# Mutating an antibody Fv against an SH3 domain-containing protein

The target was an SH3 domain-containing protein from Actinomycetes, and the sequence used may be just one of its domains.

Target sequence: MFVLTCDHQIPNRPPLRVEVDDEVVVEHRTSDWPEFVFVTAYKGSGWVPARHLAIDGNTATVIRPYDTTELAARVGERVERIHNDAQSGWSWCRNDRGEEGWVPNRSLDQLN

The site spanned strands, loops and a short helical stretch. It offered aromatic and aliphatic surface (Tyr66, Ile82, His83, Trp92, Trp102) alongside basic residues (Arg17, Arg51, Arg64, Arg94) and acidic ones (Glu19, Asp21, Asp22).

Starting Fv: VH: QVQLQQSGAELVKPGASVKLSCKASGYTFTSYSIHWVKQRPGQGLEWIGEIKPRRGKTNYNQIFEGKATLTVDKSSTTAYLQLSSLTSEDSAVYYCARNSFITDIMEYWGQGTSVTVSS VL: DIVMTQSPSSLTVTAGEKVTMTCKSSQSLFDDFYDSDLLTWYQQIPGQPPKLLIYWASNRYSGVPDRFTGSGSGTDFTLTISSVQAEDLAVYYCQNDLDKKATFGVGTKLELK

The two are predicted to dock like this:
């Protein structure tokens, strides 16, 4: 069980789900998160960790699935951490309403 | 709440076909795979295959190629398992299950559909 | 194809005893990408569908009691129930999640005296 140490607000952009063998366009955008690249797919766009992609110039093939959904939460809220992606610095979490999404590891603290 | 509601029990004759349904709700249907699993009475679990609803892409256990056909209807958020050329060995409970994020861990299961092939 | 071997095929124990069962894969289940062993345990209570118990060797799924512990790595995995309860009467299945074919073990049946 984990608790939020600060609010996590999510982007307005709709979530993007990519699956293995999907083709995406890689776009240059700056980010506070150096492990991520911005991609555009048929049904949307979003930030995907570069290690999930086989990048060739300005296009890429997805080699591991990813979902860009983020979990909005407020300081003091409790969540279950389902998966810690240490490489990206984010964890996939679930709240008490059953909603799931990414939360930055720096915003989480473990409860004993 | 994620729910997988399966169709009712089937009593069918040898050589016929049957089409089982799995109605999904409580999540974005096109974002997750649906797996199908067979269990004969008193026996273990056999994986039949997986379907990814977005494009209808399937991955079958080789044993079930030619026996099972997986399809989806995105507008009704329903997955289907069709079994052809039924024999007594096809008498089993058939489960649908939704995978988790990242991997093919079967996180949510339907209640199962019993198929009885009676000669 | 990865073959999953479970042992023993059945166990009969007294309530409150510690139970250990094993799952062995024909190939390592370690995935460098996720830095994890992709082995999953399911519990199937008689007359019910299977339910997720332990994922990726050692992670307890939401709502699973603390008495259930998954351990092991590579090719050798263990499910331990520290103090067996009556509601733990079930068949326990392991599953490889490394390749694209969800291969199950044949199961270990747990019975109480």
């Amino acid at each position: 069980m984990f608790v939020l140490t600060c609010d996590h607000q999510i982007p307005n952009r709709p979530p993007l789900r990519v699956e293995v063998d999907d083709e995406v366009v890689v776009e240059h955008r700056t980010s506070d998160w150096p492990e991520f690249v911005f991609v555009t797919a048929y049904k949307g766009s979003g930030w995907v960790p570069a290690r999930h992609l086989a990048i060739d110039g300005n296009t890429a093939t997805v080699i591991r699935p990813y979902d860009t959904t983020e979990l909005a939460a407020r300081v003091g809220e409790r969540v279950e951490r389902i998966h810690n992606d240490a490489q990206s610095g984010w964890s996939w979490c679930r709240n008490d309403r059953g909603e799931e999404g990414w939360v930055p590891n720096r915003s989480l603290d473990q409860l004993n | 709440q994620v729910q997988l509601q399966q169709s009712g029990a089937e009593l069918v004759k040898p050589g016929a076909s049957v089409k089982l349904s799995c109605k999904a709700s409580g999540y974005t249907f096109t974002s997750y795979s649906i797996h199908w699993v067979k269990q004969r009475p008193g026996q273990g679990l056999e994986w039949i295959g997986e379907i990814k609803p977005r494009r209808g892409k399937t991955n079958y256990n080789q044993i079930f190629e030619g026996k099972a056909t997986l399809t989806v209807d995105k507008s009704s958020t329903t997955a289907y398992l069709q079994l052809s050329s039924l024999t007594s060995e096809d008498s089993a409970v058939y489960y649908c299950a939704r995978n988790s994020f990242i991997t093919d861990i079967m996180e949510y299961w339907g209640q199962g559909t019993s198929v009885t092939v009676s000669s | 194809d990865i073959v999953m071997t479970q042992s023993p095929s059945s166990l009969t124990v007294t309530a409150g005893e510690k139970v250990t069962m094993t799952c062995k894969s024909s190939q390592s289940l370690f995935d460098d990408f996720y830095d994890s062993d992709l082995l999953t345990w399911y519990q199937q209570i008689p007359g019910q569908p299977p339910k997720l118990l332990i994922y990726w060797a050692s992670n307890r799924y939401s709502g699973v009691p603390d008495r259930f512990t998954g351990s092991g790595s590579g090719t050798d995995f263990t499910l331990t129930i520290s103090s067996v309860q009556a509601e733990d009467l079930a068949v326990y299945y392991c599953q490889n999640d490394l390749d694209k074919k969800a291969t199950f073990g044949v199961g270990t049946k747990l019975e109480l005296k």

Numbering runs sequentially along each chain, not by an antibody scheme. All structures and binding changes here were computed, not measured. Each trial was compared with the current lead, initially the starting Fv.

## Trial 1: Mutations in both chains

Heavy-chain Phe101 to Ala and Glu107 to Asp came with light-chain Tyr34 to Leu and Ser62 to Asp. Phe101 had rested against target Arg17, Tyr66, Asp67, Trp92 and Trp102, and Glu107 had paired with target Arg94. Tyr34 had grazed the target, while Ser62 had hydrogen-bonded to target Glu80.

The variant came out far behind in the prediction and could not be placed reliably. Losing the phenyl ring or putting Asp near target Glu80 could have hurt, but neither was isolated.

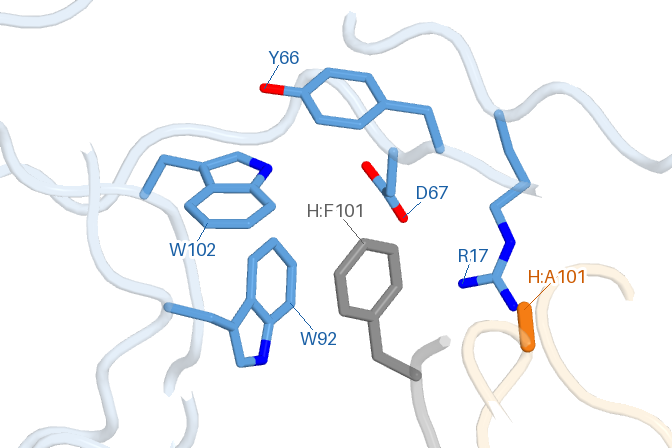
Heavy-chain Phe101 (old, gray) to Ala (new, orange), overlaid on the earlier pose, with target Arg17, Tyr66, Asp67, Trp92 and Trp102 in blue. In every panel, a dashed line is a polar contact in that particular model; the description keeps to bonds found in a majority of the models.

## Trial 2: Heavy-chain 31 and light-chain 56

Heavy-chain Ser31 to Tyr accompanied light-chain Trp56 to Tyr. Ser31 had made a backbone hydrogen bond with target Arg17, and Trp56 had leaned on target His83.

The pair was predicted to improve binding and became the current lead. Tyr31 kept the bond and also lay against Arg17, plausibly a favorable ring-arginine pairing, though credit could not be apportioned. Tyr56 only skimmed His83, and light-chain Asp31 lost its salt bridge to target Arg64.

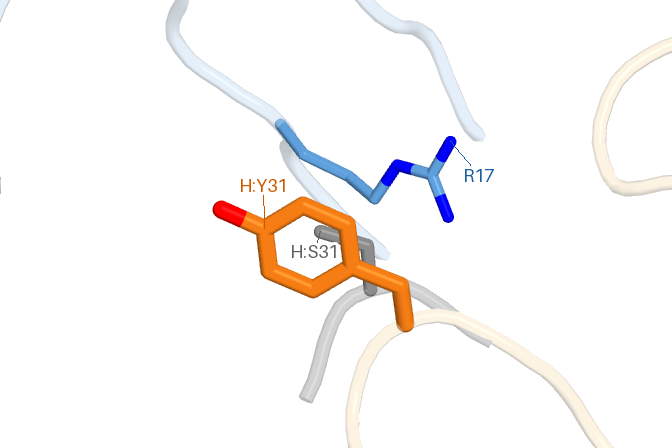
Heavy-chain Ser31 to Tyr beside target Arg17.

## Trial 3: Heavy-chain 31 and 101

Heavy-chain Tyr31 to Gln and Phe101 to Glu replaced rings that touched target Arg17. Phe101 had also met target Pro65, Tyr66 and Asp67.

This was expected to be a much weaker binder, and its pose was uncertain. Lost aromatic packing or repulsion from Asp67 may have contributed.

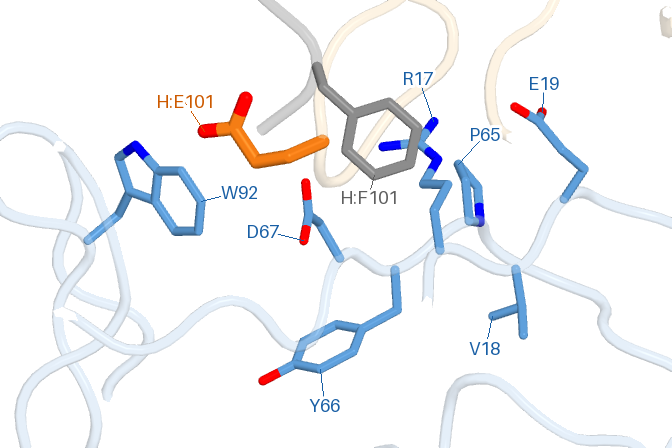
Heavy-chain Phe101 to Glu near target Arg17, Tyr66, Asp67 and Trp92.

## Trial 4: Heavy-chain 101

Heavy-chain Phe101 to Leu tested the same contacts with a lone, hydrophobic substitution.

The prediction was strongly deleterious. Leu101 touched target Trp92 and made a backbone hydrogen bond with Arg17, but no longer covered Pro65, Tyr66 or Asp67. Heavy-chain Arg54 also lost a salt bridge to target Glu19. Apparently this CDR-H3 position needed a broad, flat ring.

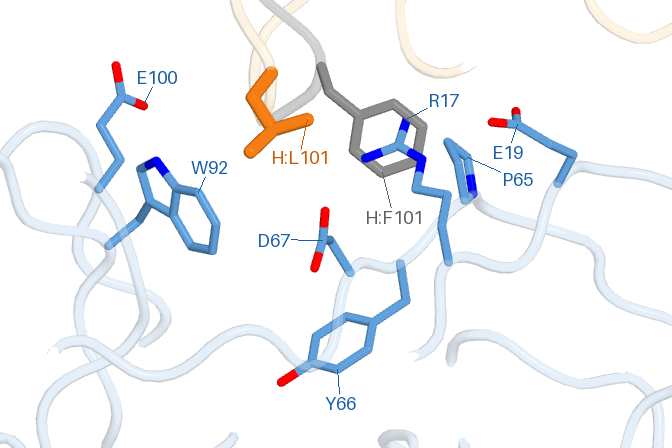
Heavy-chain Phe101 to Leu among target Arg17, Tyr66, Asp67 and Trp92.

## Trial 5: Light-chain 55

Light-chain Tyr55 to Trp altered a framework residue that had hydrogen-bonded to the backbone of target Ile82.

Binding was predicted to diminish sharply, and no dependable arrangement emerged. Trp is bulkier and lacks the hydroxyl that probably made that bond.

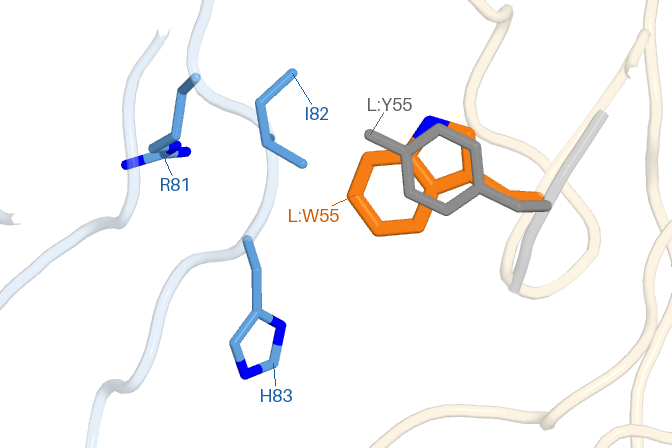
Light-chain Tyr55 to Trp, overlaid on the earlier pose, near target Arg81, Ile82 and His83.

## Trial 6: Heavy-chain 32

Heavy-chain Tyr32 to Asp changed a residue that had only brushed target Arg17.

It came out far behind in the prediction, although Asp32 formed a salt bridge with Arg17. Heavy-chain Ile102 shifted from target His83 to Asp67, and light-chain Tyr55 lost its hydrogen bond. The ring may have been bracing the neighboring loops.

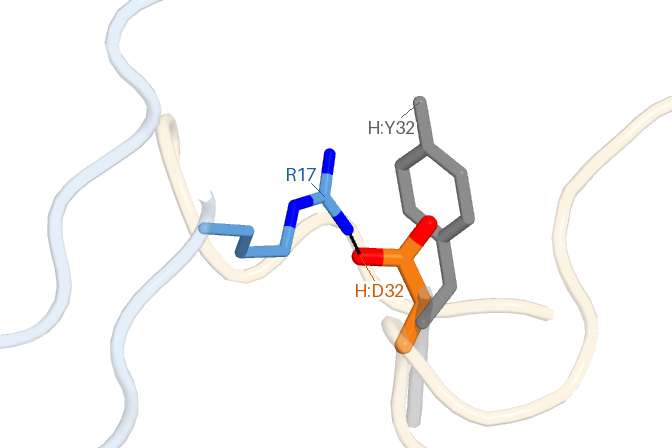
Heavy-chain Tyr32 to Asp beside target Arg17.

## Trial 7: Heavy-chain 102 and light-chain 33

Heavy-chain Ile102 to Leu joined light-chain Phe33 to Gln. Ile102 had contacted target His83 and Trp92. Phe33 had nestled against target Arg51, His52 and Arg64, with a backbone hydrogen bond to Arg51.

Together they were predicted to impair binding severely, leaving the pose unresolved. Removing the ring was the more drastic change, but blame remained uncertain.

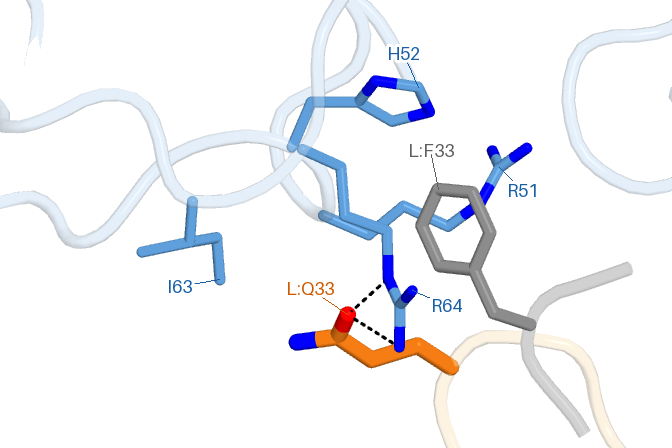
Light-chain Phe33 to Gln near target Arg51, His52 and Arg64.

## Trial 8: Heavy-chain 32

Heavy-chain Tyr32 to Gln put an uncharged side chain at the glancing contact with target Arg17.

A much weaker binder was expected, with no trustworthy placement. Since both Asp and Gln fared badly, losing the ring seemed to matter more than charge.

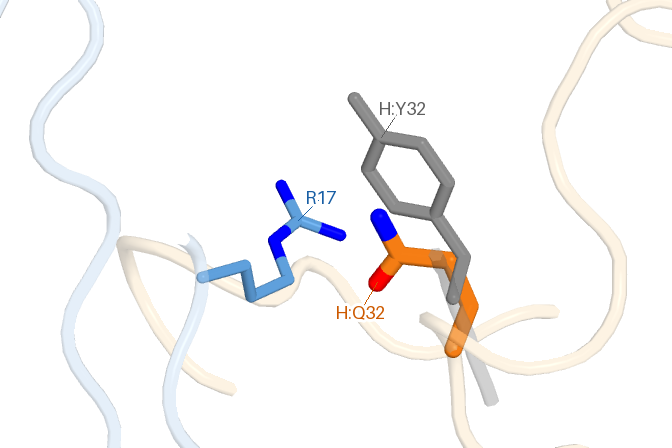
Heavy-chain Tyr32 to Gln beside target Arg17.

## Trial 9: Heavy-chain 55

Heavy-chain Arg55 to Lys changed a salt-bridge partner of target Asp22.

The swap was predicted to be neutral and was not kept. Lys preserved the bridge, suggesting that either positive side chain sufficed.

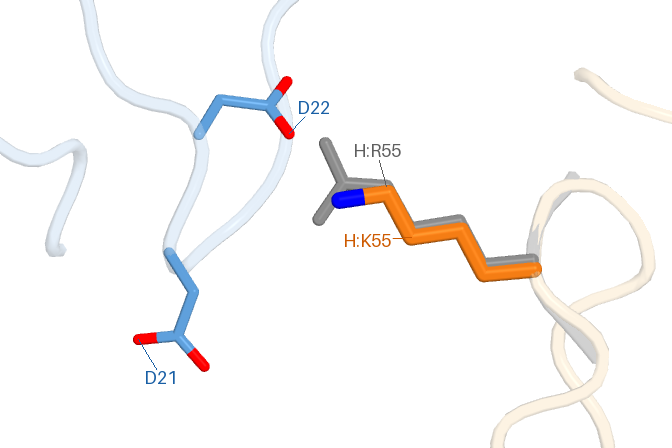
Heavy-chain Arg55 to Lys near target Asp21 and Asp22.

## Trial 10: Light-chain 33 and 34

Light-chain Phe33 to Met came with Tyr34 to His. Phe33 had engaged target Arg51, His52 and Arg64, while Tyr34 had skimmed target Arg64 and His83.

The combination was predicted to diminish binding. His34 stayed peripheral, and Met33 reached both arginines but lost His52 and the backbone hydrogen bond. Those losses were a plausible, unproven cause.

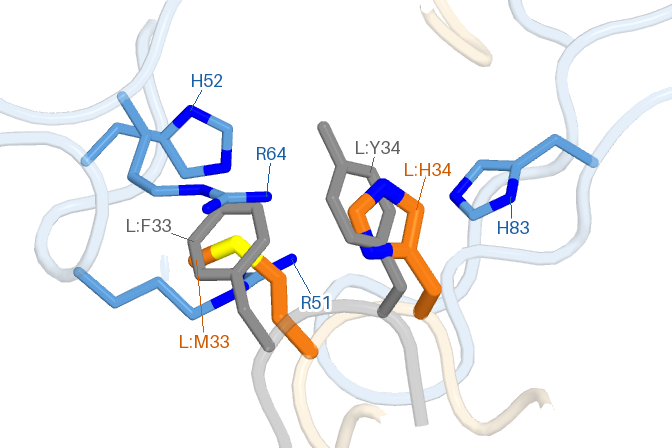
Light-chain Phe33 to Met and Tyr34 to His with target Arg51, His52, Arg64 and His83.

## Trial 11: Heavy-chain 103

Heavy-chain Thr103 to Ile changed a residue in faint contact with target Ile82 and His83.

Predicted to boost binding, it entered the current lead. Ile103 settled against both residues, and light-chain Tyr55 gained packing with Ile82. The larger, nonpolar side chain probably filled this patch better.

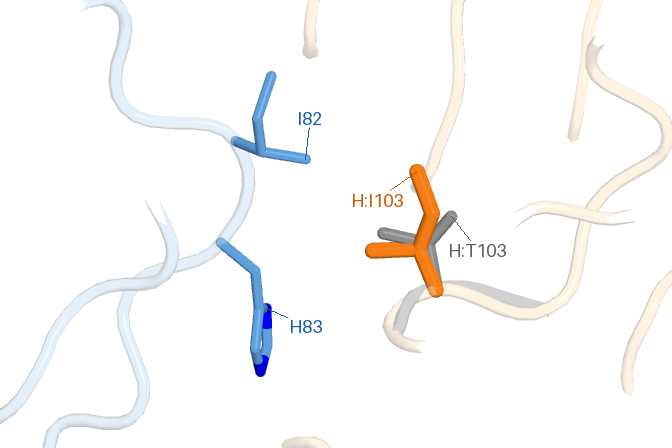
Heavy-chain Thr103 to Ile beside target Ile82 and His83.

## Trial 12: CDR-H3 and the light chain

Heavy-chain Ile102 to Pro and Ile105 to Val were combined with light-chain Tyr56 to Trp, a reversion, and Leu98 to Asn. Ile102 had met target His83 and Trp92, and Tyr56 had grazed His83. The others had no persistent target contact.

The set came out ahead in the prediction and was carried forward. Pro102 kept its predecessor's contacts, and Trp56 regained His83 packing. Heavy-chain Phe101 exchanged target Pro65 for packing and a backbone hydrogen bond with Trp92. Heavy-chain Tyr32 closed on target Arg17, while Ile103 left Ile82. Proline may have stiffened the loop usefully, but no mutation was isolated.

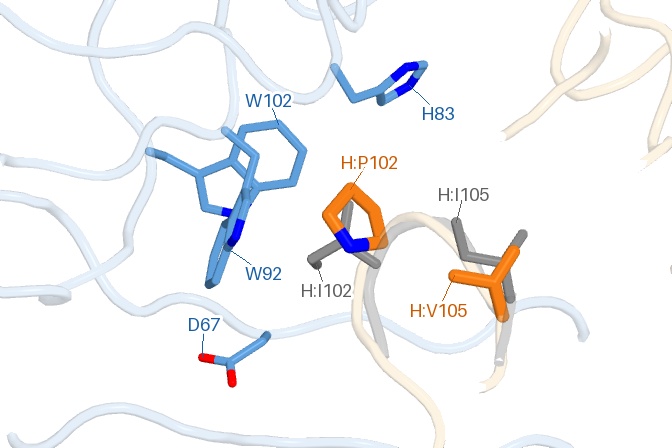
Heavy-chain Ile102 to Pro and Ile105 to Val with target Asp67, His83, Trp92 and Trp102.

## Trial 13: Heavy-chain 55 and 102

Heavy-chain Arg55 to Lys accompanied Pro102 to His. Arg55 had paired with target Asp22, and Pro102 had rested on target His83 and Trp92.

The prediction was deleterious. Lys55 kept the bridge, but His102 left His83 for target Tyr66, Asp67 and Trp102, and heavy-chain Phe101 lost its hydrogen bond. Lys55 having been neutral earlier, His102 was the likelier cause.

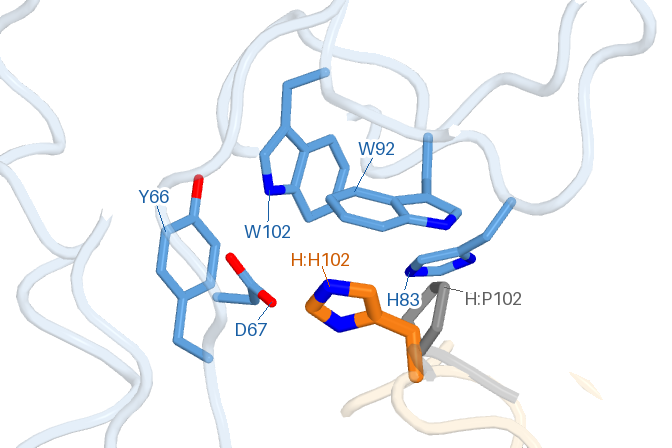
Heavy-chain Pro102 to His among target Tyr66, Asp67, His83, Trp92 and Trp102.

## Trial 14: Light-chain 34

Light-chain Tyr34 to Phe removed the hydroxyl from a ring brushing target Arg64, Pro65 and His83.

Predicted binding was essentially unchanged, so Tyr stayed. Phe34 remained peripheral, and the hydroxyl apparently contributed little.

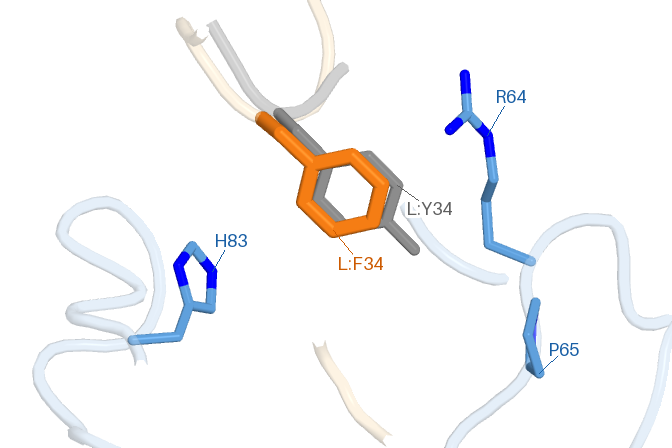
Light-chain Tyr34 to Phe near target Arg64, Pro65 and His83.

## Trial 15: Heavy-chain 54 and 102

Heavy-chain Arg54 to Ile joined Pro102 to Asn. Arg54 had formed salt bridges with target Glu19 and Asp22, and Pro102 had contacted target His83 and Trp92.

These were predicted to impair binding greatly, and the pose was unreliable. Lost charge pairing, a looser loop or both could have been responsible.

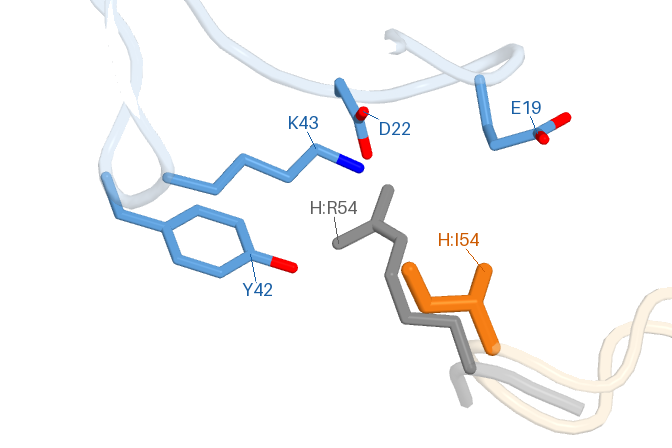
Heavy-chain Arg54 to Ile near target Glu19, Asp22 and Tyr42.

## Trial 16: Heavy-chain 102

Heavy-chain Pro102 to Phe enlarged the residue lying against target His83 and Trp92.

The variant was expected to be a weaker binder. Like His, Phe shifted toward target Tyr66, Asp67 and Trp102. Heavy-chain Phe101 lost its hold on Trp92, and Tyr32 its packing with target Arg17. A bulky ring here probably displaced its neighbor.

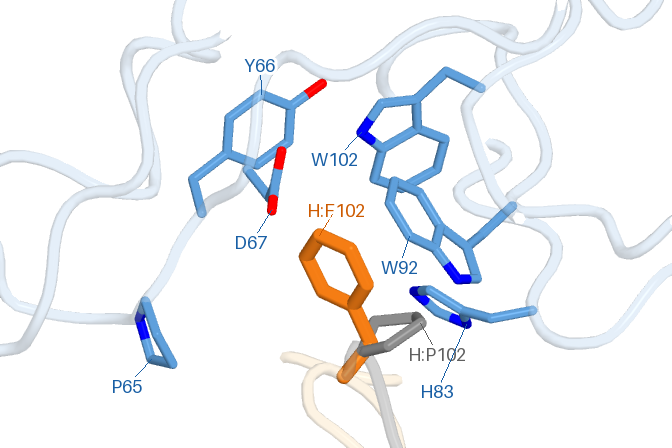
Heavy-chain Pro102 to Phe among target Tyr66, Asp67, His83, Trp92 and Trp102.

## Trial 17: Light-chain 31

Light-chain Asp31 to Trp replaced a residue that had regained its salt bridge with target Arg64.

It came out level in the prediction and was not adopted. Trp31 merely grazed Arg64, so the bridge seemed dispensable.

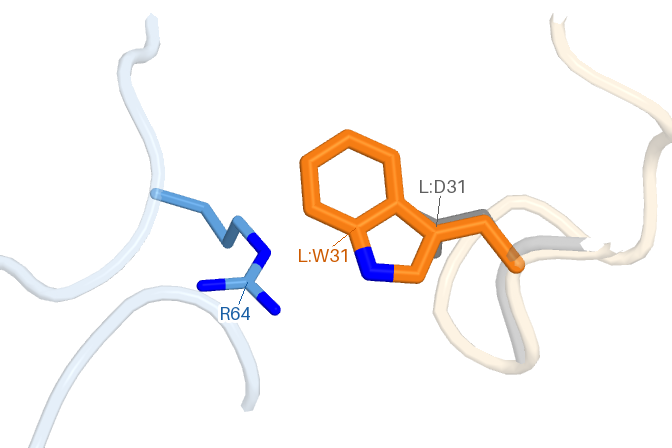
Light-chain Asp31 to Trp beside target Arg64.

## What the predictions favored

The best design came from trial 12 and was predicted to bind far better than the start, with a confidently modelled interface. It carried heavy-chain Tyr31, Pro102, Ile103 and Val105, plus light-chain Asn98.

Final Fv: VH: QVQLQQSGAELVKPGASVKLSCKASGYTFTYYSIHWVKQRPGQGLEWIGEIKPRRGKTNYNQIFEGKATLTVDKSSTTAYLQLSSLTSEDSAVYYCARNSFPIDVMEYWGQGTSVTVSS VL: DIVMTQSPSSLTVTAGEKVTMTCKSSQSLFDDFYDSDLLTWYQQIPGQPPKLLIYWASNRYSGVPDRFTGSGSGTDFTLTISSVQAEDLAVYYCQNDNDKKATFGVGTKLELK

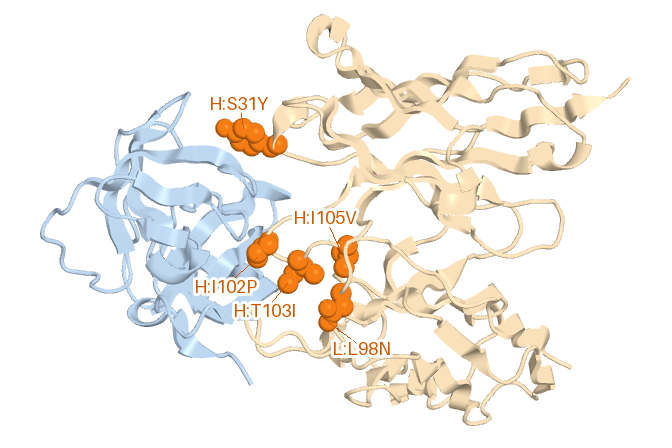
The final complex, target pale blue and Fv pale orange, with side chains differing from the start as orange spheres.

In the heavy chain, the predictions favored Phe101 against target Tyr66, Trp92 and Trp102, followed by compact Pro102 and hydrophobic Ile103 against His83. Tyrosines at 31 and 32 suited target Arg17, and positive residues at 54 and 55 suited target Glu19 and Asp22. In the light chain, they favored Tyr55 bonded to the target's Ile82 backbone and, less certainly, Phe33 against target Arg51, His52 and Arg64. Light-chain 31 and the Tyr34 hydroxyl had latitude.

The predictions argued against removing the rings at heavy-chain 32 or 101, even for a new salt bridge, and against putting a bulky aromatic at heavy-chain 102 or Trp at light-chain 55.